The target is a bacterial metallo-endopeptidase of the ImmA/IrrE family, possibly a single domain of it, and the starting design is a 63-residue minibinder. Every structure and binding outcome here is a computer prediction, with no assay behind it.

Target sequence: MGDTAPVDTRKALQQLGVLCVFMPMQETFSGMCLKHKEKRFMLVNSKVALGRQHFTIAHELYHLFIQEEFSSQICPQSSSDPVEKQADCFATFFLMPRNGVIEEFKKLGMKYTADVNIAHVLYLQQYFGVSFQSMIYRLNNLTLISDKQKETFLLYHPT

Starting design: MRRYRVDHDESTSEELYELFSEYIELLKDYYDEHREQLSEEEKFIIREVIEVLRIARDRVARQ

Here is the predicted structure of the unmutated complex.
């Protein structure tokens, strides 16, 4: 995978030897993964937006390859479990690599945090294939937008 | 009608048939080994996935 290009989650699944099934489920169901006898399986809810599907894939890859002593789990949409927070953190870095975000930030001509507007965020979220909220949190984490900008952008609800 | 997609590489029909067969058996083995620990929701989902894989395997067999 390139350090600056968006991650191709389908190609990543194939290269890592993970069989992935996509099917519609209730919107509160994000996905499921299973590791059994050295083989890895993933189920992703196809009813939700592609950005959420990509995040679920990255989240489940953490469980399948990085978390120790894992066998299976149906993952809720959110959880306070520290392992789930680690999986969310991994998914964020996996889908929105630091160098890739900084490079696109520079290509958009932004010099200062104050230059960032909603249109920039919408472009970046589409470029990386993530939700609007995920992109905002990542930009703030990278100090490319301020805490005040983050709060302001999170009030925006694109239709 | 249930809609689904199974991600796989560009393997031959014979390779895909064997791949799907392996995962069908893997899920059955997992189900049997963890029957007492699996929730009813987990059991339902695993059975649904096995069925999806069987349909995908049958489609490959006809190619």
């Amino acid at each position: 995978m390139g350090d600056t290009a968006p991650v191709d989650t389908r190609k990543a699944l194939q290269q890592l030897g993970v069989l992935c099934v996509f099917m519609p489920m209730q919107e509160t169901f994000s996905g499921m993964c299973l590791k059994h006898k050295e083989k890895r399986f993933m189920l992703v809810n196809s009813k939700v937006a592609l950005g959420r599907q990509h995040f679920t894939i990255a989240h489940e890859l953490y469980h399948l390859f990085i978390q120790e002593e894992f066998s299976s789990q149906i993952c809720p949409q959110s959880s306070s479990d520290p392992v789930e927070k680690q999986a969310d953190c991994f998914a964020t870095f996996f889908l929105m690599p630091r160098n890739g975000v900084i490079e696109e930030f520079k290509k958009l001509g932004m010099k200062y945090t104050a230059d960032v507007n909603i249109a920039h965020v919408l472009y970046l979220q589409q470029y990386f294939g993530v939700s609007f909220q995920s992109m905002i949190y990542r930009l703030n984490n990278l100090t490319l937008i301020s805490d005040k900008q983050k709060e302001t952008f999170l009030l925006y609800h694109p239709t | 009608m249930r809609r689904y997609r199974v991600d796989h590489d560009e393997s031959t029909s014979e390779e895909l048939y064997e791949l799907f067969s392996e995962y069908i058996e893997l899920l059955k083995d997992y189900y049997d080994e963890h029957r007492e620990q699996l929730s009813e929701e987990e059991k339902f989902i695993i059975r649904e996935v096995i069925e999806v894989l069987r349909i995908a395997r049958d489609r490959v067999a006809r190619q």

The binder sits on a largely hydrophobic face of the target's strands. Its N-terminal loop pairs backbone to backbone with target Cys20 and Phe22. From its first helix, Tyr23, Leu26, Leu27 and Tyr30 rest on a patch that includes target Leu19, Leu34, His36 and Phe41, while Glu22 and Asp29 form salt bridges with target Lys39 and Lys37. Its second helix adds Glu42, Ile45, Val49 and Leu53, covering the target from Ile74 across Met32 and Leu43 to Leu19. Each step mutates the binder and is compared with the running best, initially this design.

## Step 1: position 22

Q: Does the p.Glu22Trp variant show enhanced affinity over the running best?

A: No, predicted affinity is diminished. Glu22, on the binder's first helix, forms a salt bridge with target Lys39; with tryptophan, no reliable pose emerges. A bulky neutral ring cannot supply that charge pairing, which may explain the decline.

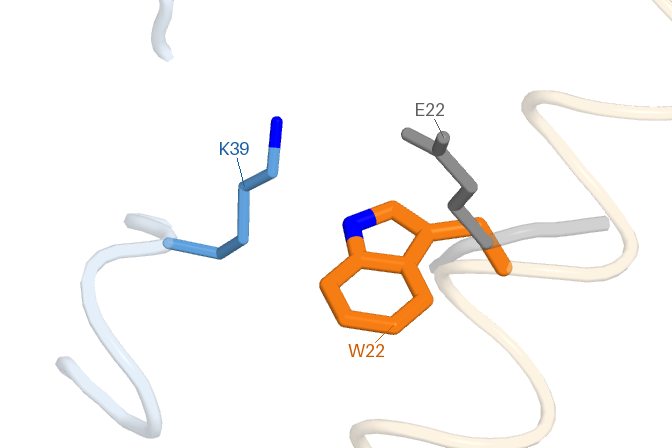
p.Glu22Trp beside target Lys39, with the old side chain in gray, the new in orange and target residues in blue. Each close-up shows one of several predicted models, with close polar atoms joined by dashes; the discussion ignores those that don't recur across predictions.

## Step 2: position 5

Q: Would p.Arg5Leu help or hurt the interaction with the target?

A: Neither, really, as predicted, so the running best stands. Arg5, in the binder's loop, lies on target Phe22 and near the like-charged target Arg10. Leucine removes that charge and meets target Val21 instead. The backbone pairing slips by a residue: binder Tyr4 and Val6 take over the bonds to target Phe22 and Cys20, and binder His8 loses its bond to target Gln14. Gains and losses seem to cancel.

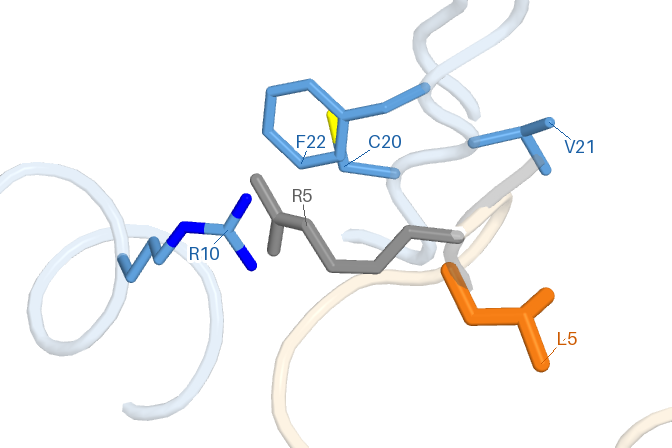
p.Arg5Leu with target Arg10, Cys20, Val21 and Phe22.

## Step 3: position 27

Q: How does p.Leu27Tyr alter the way the binder recognises the target?

A: Predicted recognition worsens sharply. Leu27, on the binder's first helix, nestles against target Phe41, whereas the tyrosine variant cannot be placed with confidence. A longer, rigid side chain with a polar tip probably fits this hydrophobic spot poorly.

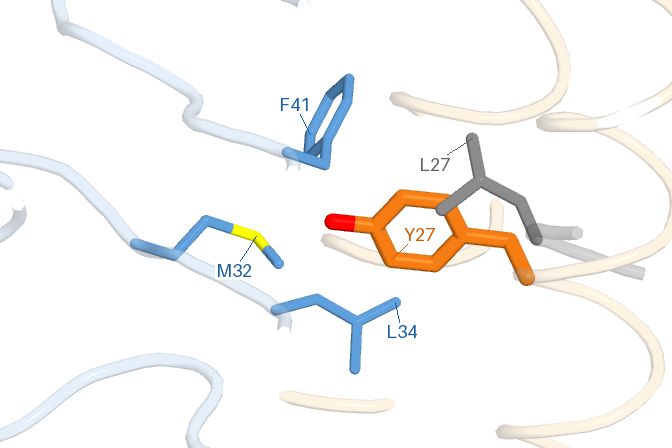
p.Leu27Tyr with target Met32, Leu34 and Phe41.

## Step 4: position 30

Q: Does p.Tyr30His render the binder less effective at binding the target?

A: Yes, less effective in the prediction. Binder Tyr30 lies against target Leu34, His36 and Ser72 and hydrogen-bonds to the serine. Histidine only grazes Leu34, apparently lacking the reach. Binder Tyr23 and Leu26 pick up contacts with target Arg40 and Leu34 respectively, but binder Asp29 loses its salt bridge to target Lys37.

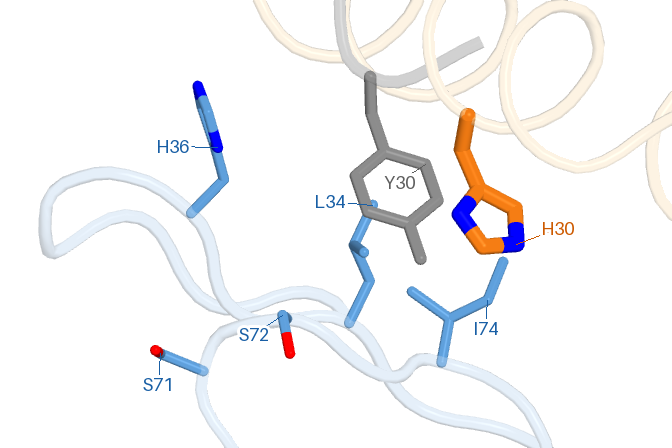
p.Tyr30His with target Leu34, His36, Ser71, Ser72 and Ile74.

## Step 5: position 26

Q: Could you give me your best estimate of whether p.Leu26Lys strengthens, weakens or preserves binding to the target?

A: It weakens binding greatly, by this estimate. Binder Leu26 rests on target His36 and Lys39; lysine leaves the pose uncertain. The likely cost is losing a compact hydrophobic fit, perhaps compounded by a positive charge near target Lys37 and Lys39.

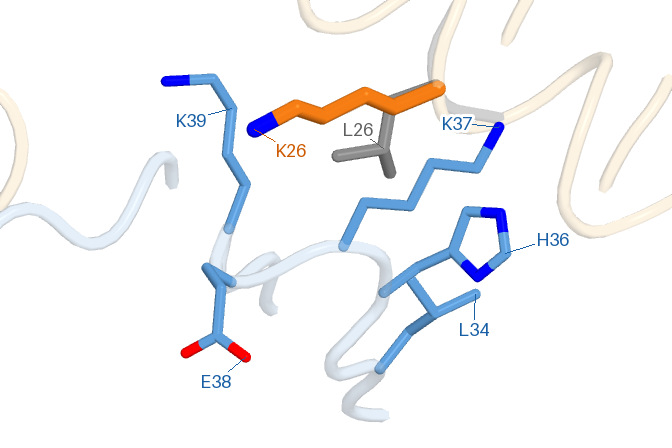
p.Leu26Lys laid onto the earlier design's pose, with target Leu34, His36, Lys37, Glu38 and Lys39.

## Step 6: position 26

Q: Does the p.Leu26Tyr variant show enhanced affinity over the running best?

A: No, predicted affinity is much diminished. Again, leucine's contacts with target His36 and Lys39 give way to an unreliable pose. Tyrosine is uncharged, so repulsion cannot explain both results; leucine's size and shape probably matter.

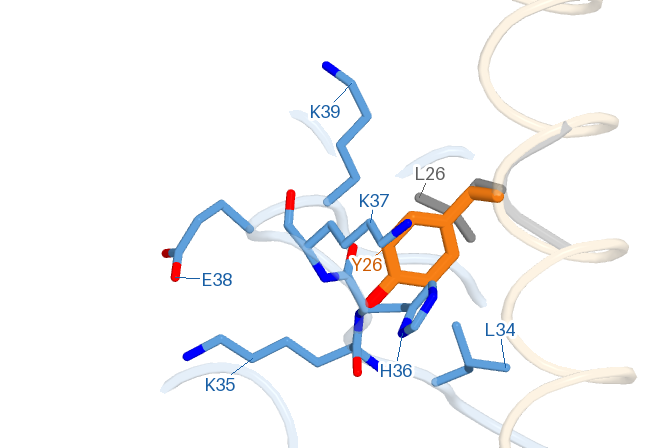
p.Leu26Tyr laid onto the earlier design's pose, with target Leu34, Lys35, His36, Lys37, Glu38 and Lys39.

## Step 7: position 23

Q: Would p.Tyr23Met help or hurt the interaction with the target?

A: It is predicted to hurt badly. Tyr23, on the binder's first helix, sits against target Leu19, Lys39 and Phe41 and hydrogen-bonds to the backbone of target Arg40. Methionine yields no dependable pose. It is hydrophobic but has neither ring nor hydroxyl, suggesting that hydrophobicity alone is insufficient.

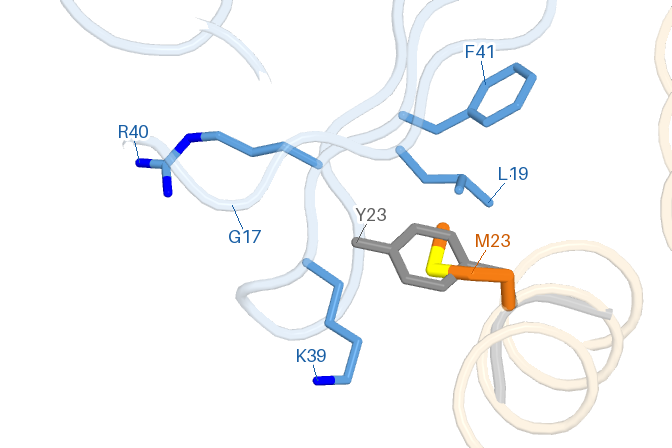
p.Tyr23Met laid onto the earlier design's pose, with target Gly17, Leu19, Lys39, Arg40 and Phe41.

## Step 8: position 23

Q: How does p.Tyr23Asn alter the way the binder recognises the target?

A: Recognition worsens greatly in the model, and the binder's placement is again in doubt. Asparagine can form hydrogen bonds, but is probably too short to reach the target Arg40 backbone and too polar to replace tyrosine against target Leu19 and Phe41.

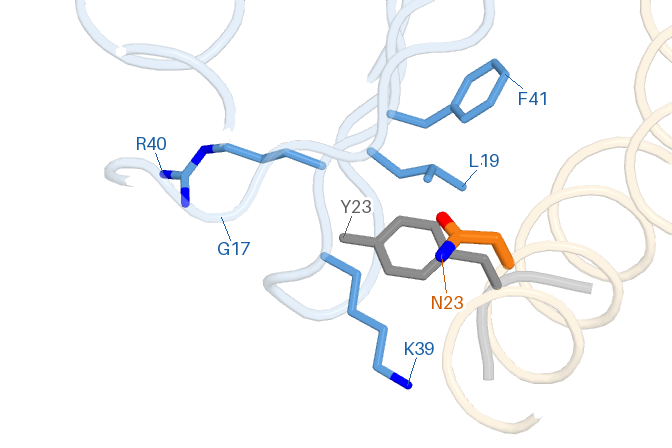
p.Tyr23Asn with target Gly17, Leu19, Lys39, Arg40 and Phe41.

## Step 9: position 20

Q: Does p.Phe20Tyr render the binder less effective at binding the target?

A: No, it is predicted to be far more effective, and becomes the running best. This first-helix residue only brushes target Leu19, with or without the added hydroxyl. Elsewhere, the backbone bond between binder His8 and target Gln14 disappears. These contacts do not explain the gain.

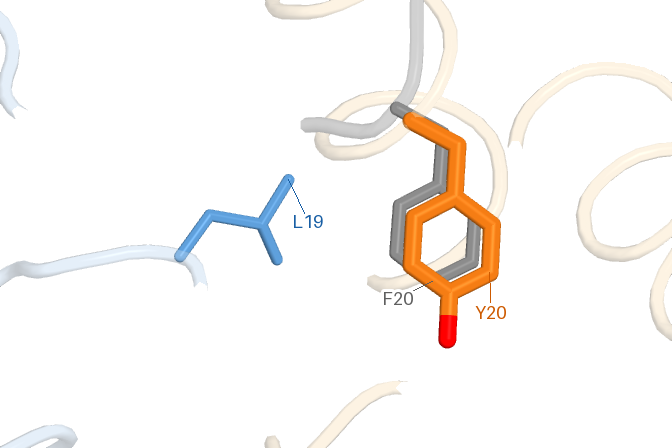
p.Phe20Tyr beside target Leu19.

## Step 10: position 53

Q: Could you give me your best estimate of whether p.Leu53Phe strengthens, weakens or preserves binding to the target?

A: It weakens binding considerably, by this estimate. Leu53, on the binder's second helix, meets target Leu19. Phenylalanine also reaches target Val21 and Phe41, but binder Leu27 loses its contact with Phe41. Despite touching more of the target, the ring may crowd an already well-filled interface.

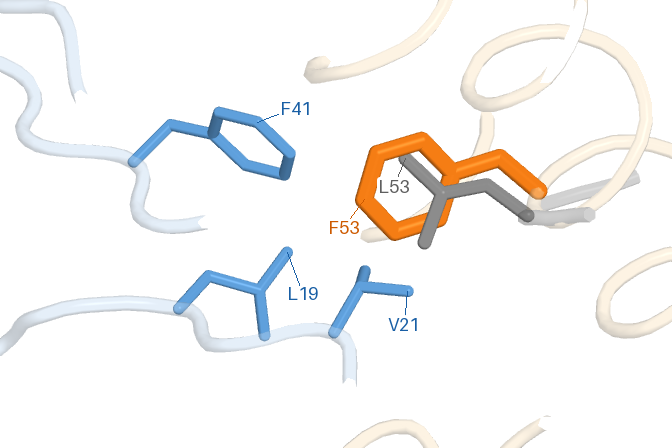
p.Leu53Phe with target Leu19, Val21 and Phe41.

## Step 11: position 30

Q: Does the p.Tyr30Arg variant show enhanced affinity over the running best?

A: No, computed affinity is greatly diminished. In the running best, binder Tyr30 spans target Leu34, His36, Ser72 and Ile74; arginine gives no trustworthy pose. Together with the histidine result, this suggests that the partly hydrophobic site prefers a large, neutral aromatic ring.

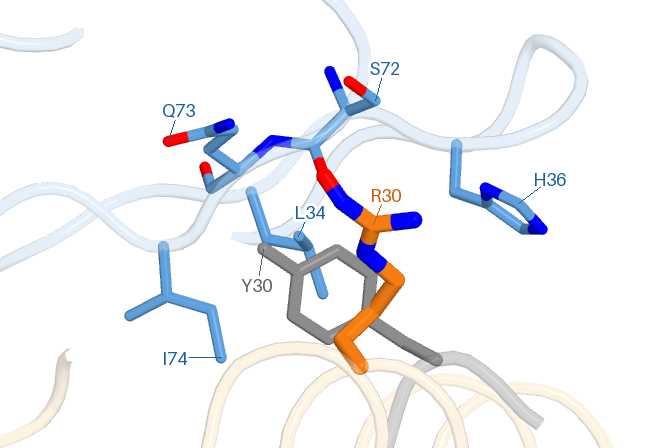
p.Tyr30Arg with target Leu34, His36, Ser72, Gln73 and Ile74.

## Step 12: position 48

Q: Would p.Glu48Trp help or hurt the interaction with the target?

A: It is expected to hurt. Glu48, on the binder's second helix, hardly reaches target Met23. Tryptophan lies against target Met23 and Met25, and binder Tyr4 gains a contact with Met23 too. Aromatic rings usually suit methionine, so the new contacts leave the decline unexplained.

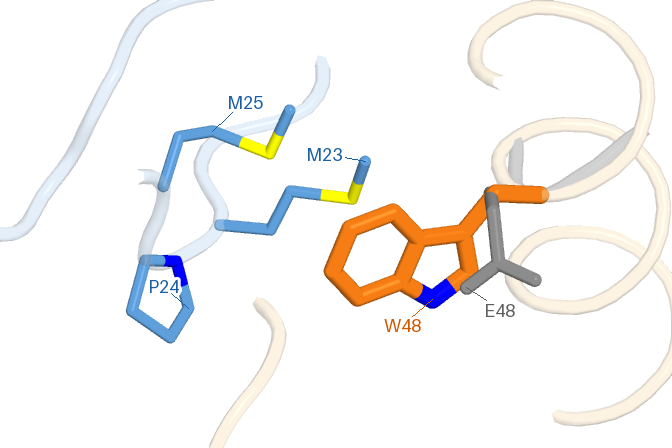
p.Glu48Trp with target Met23, Pro24 and Met25.

## Step 13: position 53

Q: How does p.Leu53Trp alter the way the binder recognises the target?

A: Modelled recognition worsens severely. Where binder Leu53 rests on target Leu19, tryptophan leaves no convincing pose. It is larger still than phenylalanine, supporting the inference that space here is limited.

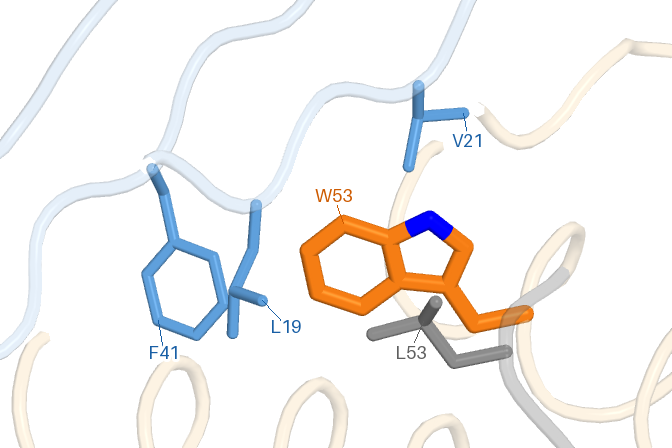
p.Leu53Trp with target Leu19, Val21 and Phe41.

## Step 14: position 7

Q: Does p.Asp7Asn render the binder less effective at binding the target?

A: No, it is predicted to be more effective, and joins p.Phe20Tyr in the running best. Asp7, in the binder's loop, forms a salt bridge with target Arg10 and touches target Phe22. Asparagine gives up both, but stays against Arg10, hydrogen-bonds to its backbone and keeps the backbone pairing with target Cys20. Binder His8 regains its bond to target Gln14. The amide, which can donate a hydrogen bond where aspartate cannot, may seat the loop better.

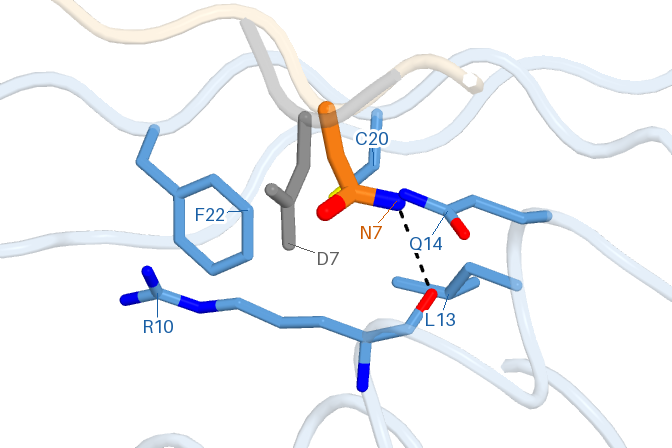
p.Asp7Asn with target Arg10, Leu13, Gln14, Cys20 and Phe22.

## Step 15: position 20

Q: Could you give me your best estimate of whether p.Tyr20Val strengthens, weakens or preserves binding to the target?

A: It weakens binding drastically, by this estimate. Binder Tyr20 only skims target Leu19, yet valine leaves the pose unresolved. So little direct contact explains little. Perhaps an aromatic ring supports the binder's own fold, which small, helix-disfavoring valine would do less well.

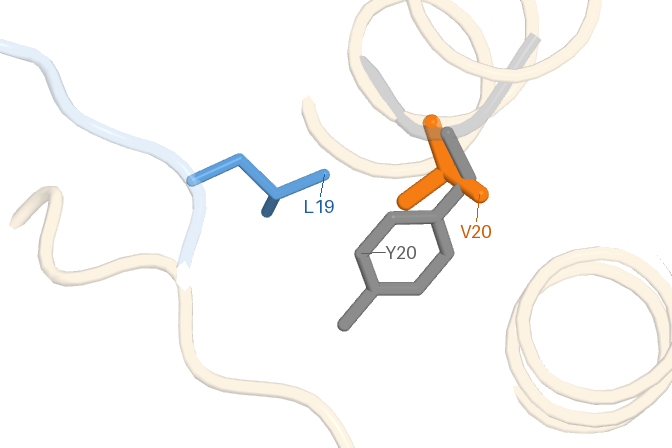
p.Tyr20Val beside target Leu19.

## Step 16: position 23

Q: Does the p.Tyr23Arg variant show enhanced affinity over the running best?

A: No, expected affinity is far lower. Arginine keeps the contact with target Leu19 and touches target Lys39, but loses tyrosine's contact with target Phe41 and its bond to the target Arg40 backbone. Binder Leu53 also parts from target Leu19. Like methionine and asparagine, arginine seems unable to combine a flat hydrophobic surface with a well-placed hydrogen bond.

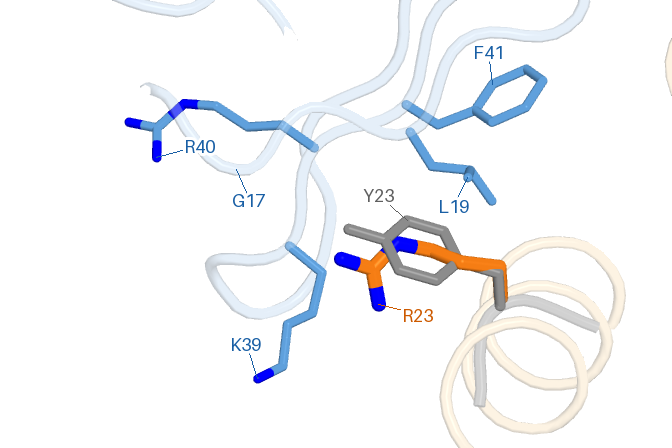
p.Tyr23Arg with target Gly17, Leu19, Lys39, Arg40 and Phe41.

## Step 17: position 42

Q: Would p.Glu42Met help or hurt the interaction with the target?

A: It is predicted to help, and is carried into the running best. Glu42, on the binder's second helix, touches target Ile74. Methionine keeps that contact and extends to target Met32, Ser72 and Gln73, while binder Tyr30 gains contact and a hydrogen bond with target Ser71. A flexible, nonpolar chain probably suits the surface around Met32 and Ile74 better than a charged one.

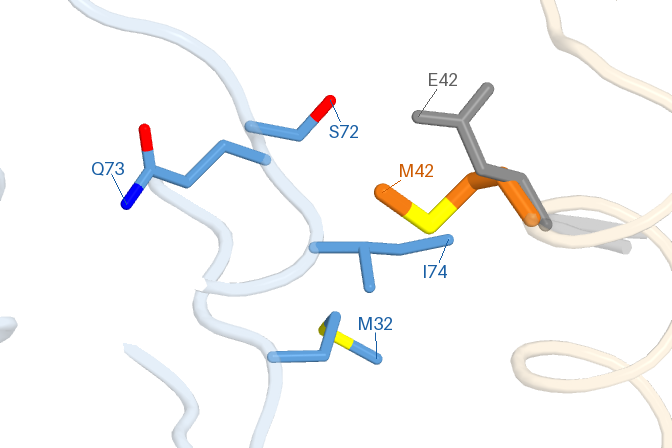
p.Glu42Met with target Met32, Ser72, Gln73 and Ile74.

## Step 18: position 38

Q: How does p.Leu38Glu alter the way the binder recognises the target?

A: Predicted recognition is essentially unchanged, so the mutation is not kept. Leu38, in the loop between the binder's helices, scarcely meets target Ser72. Glutamate hydrogen-bonds to that serine, but binder Tyr30 loses its contact and bond with target Ser71, in what looks like an even trade.

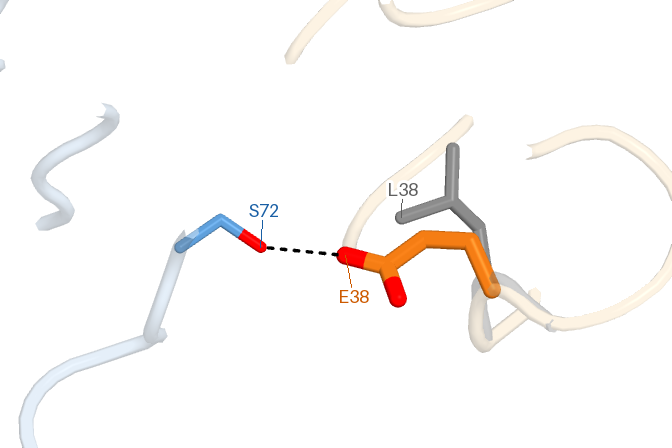
p.Leu38Glu beside target Ser72.

## The overall best

The best design carries p.Asp7Asn + p.Phe20Tyr + p.Glu42Met. It is predicted to bind far better than the start, with a confidently modelled interface.

Final design: MRRYRVNHDESTSEELYELYSEYIELLKDYYDEHREQLSEEMKFIIREVIEVLRIARDRVARQ

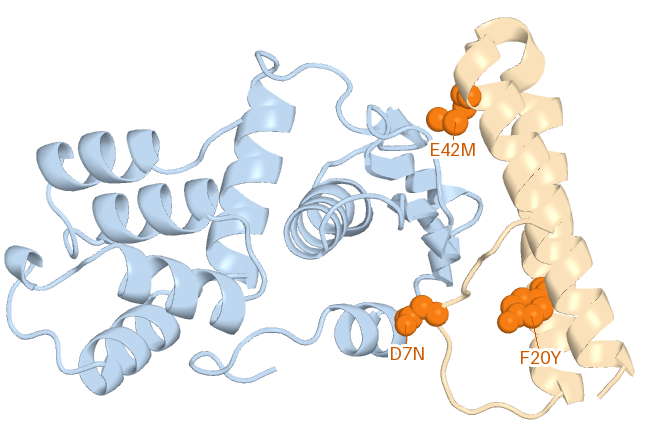
The whole final complex, with the target in pale blue, the binder in pale orange and side chains that differ from the start as orange spheres.

## What this target wants

The predictions favor a closely fitted hydrophobic center with polar contacts around it. On the binder's first helix, they favor Tyr23 against target Leu19, Phe41 and the Arg40 backbone, and Tyr30 between target Leu34, His36, Ser71 and Ser72. Leucine is preferred at binder positions 26, 27 and 53, and an acid at 22 facing target Lys39. Tyrosine does best among the residues tried at binder position 20, for reasons the contacts leave open.

At the edges, they favor methionine at binder position 42, against target Met32 and Ile74, and asparagine at 7, where the loop pairs with the target's strand. Binder positions 5 and 38 tolerate the changes tried. Binder Asp29, Ile45 and Val49 hold contacts from start to finish, but their preferences are untested.

The predictions argue against aromatic rings in place of the central leucines, replacing the interface tyrosines, positive charge at binder positions 23, 26 or 30, and tryptophan at 22 or 48. Extra contact alone does not assure better predicted binding; the side chain apparently has to fit without unsettling its neighbors.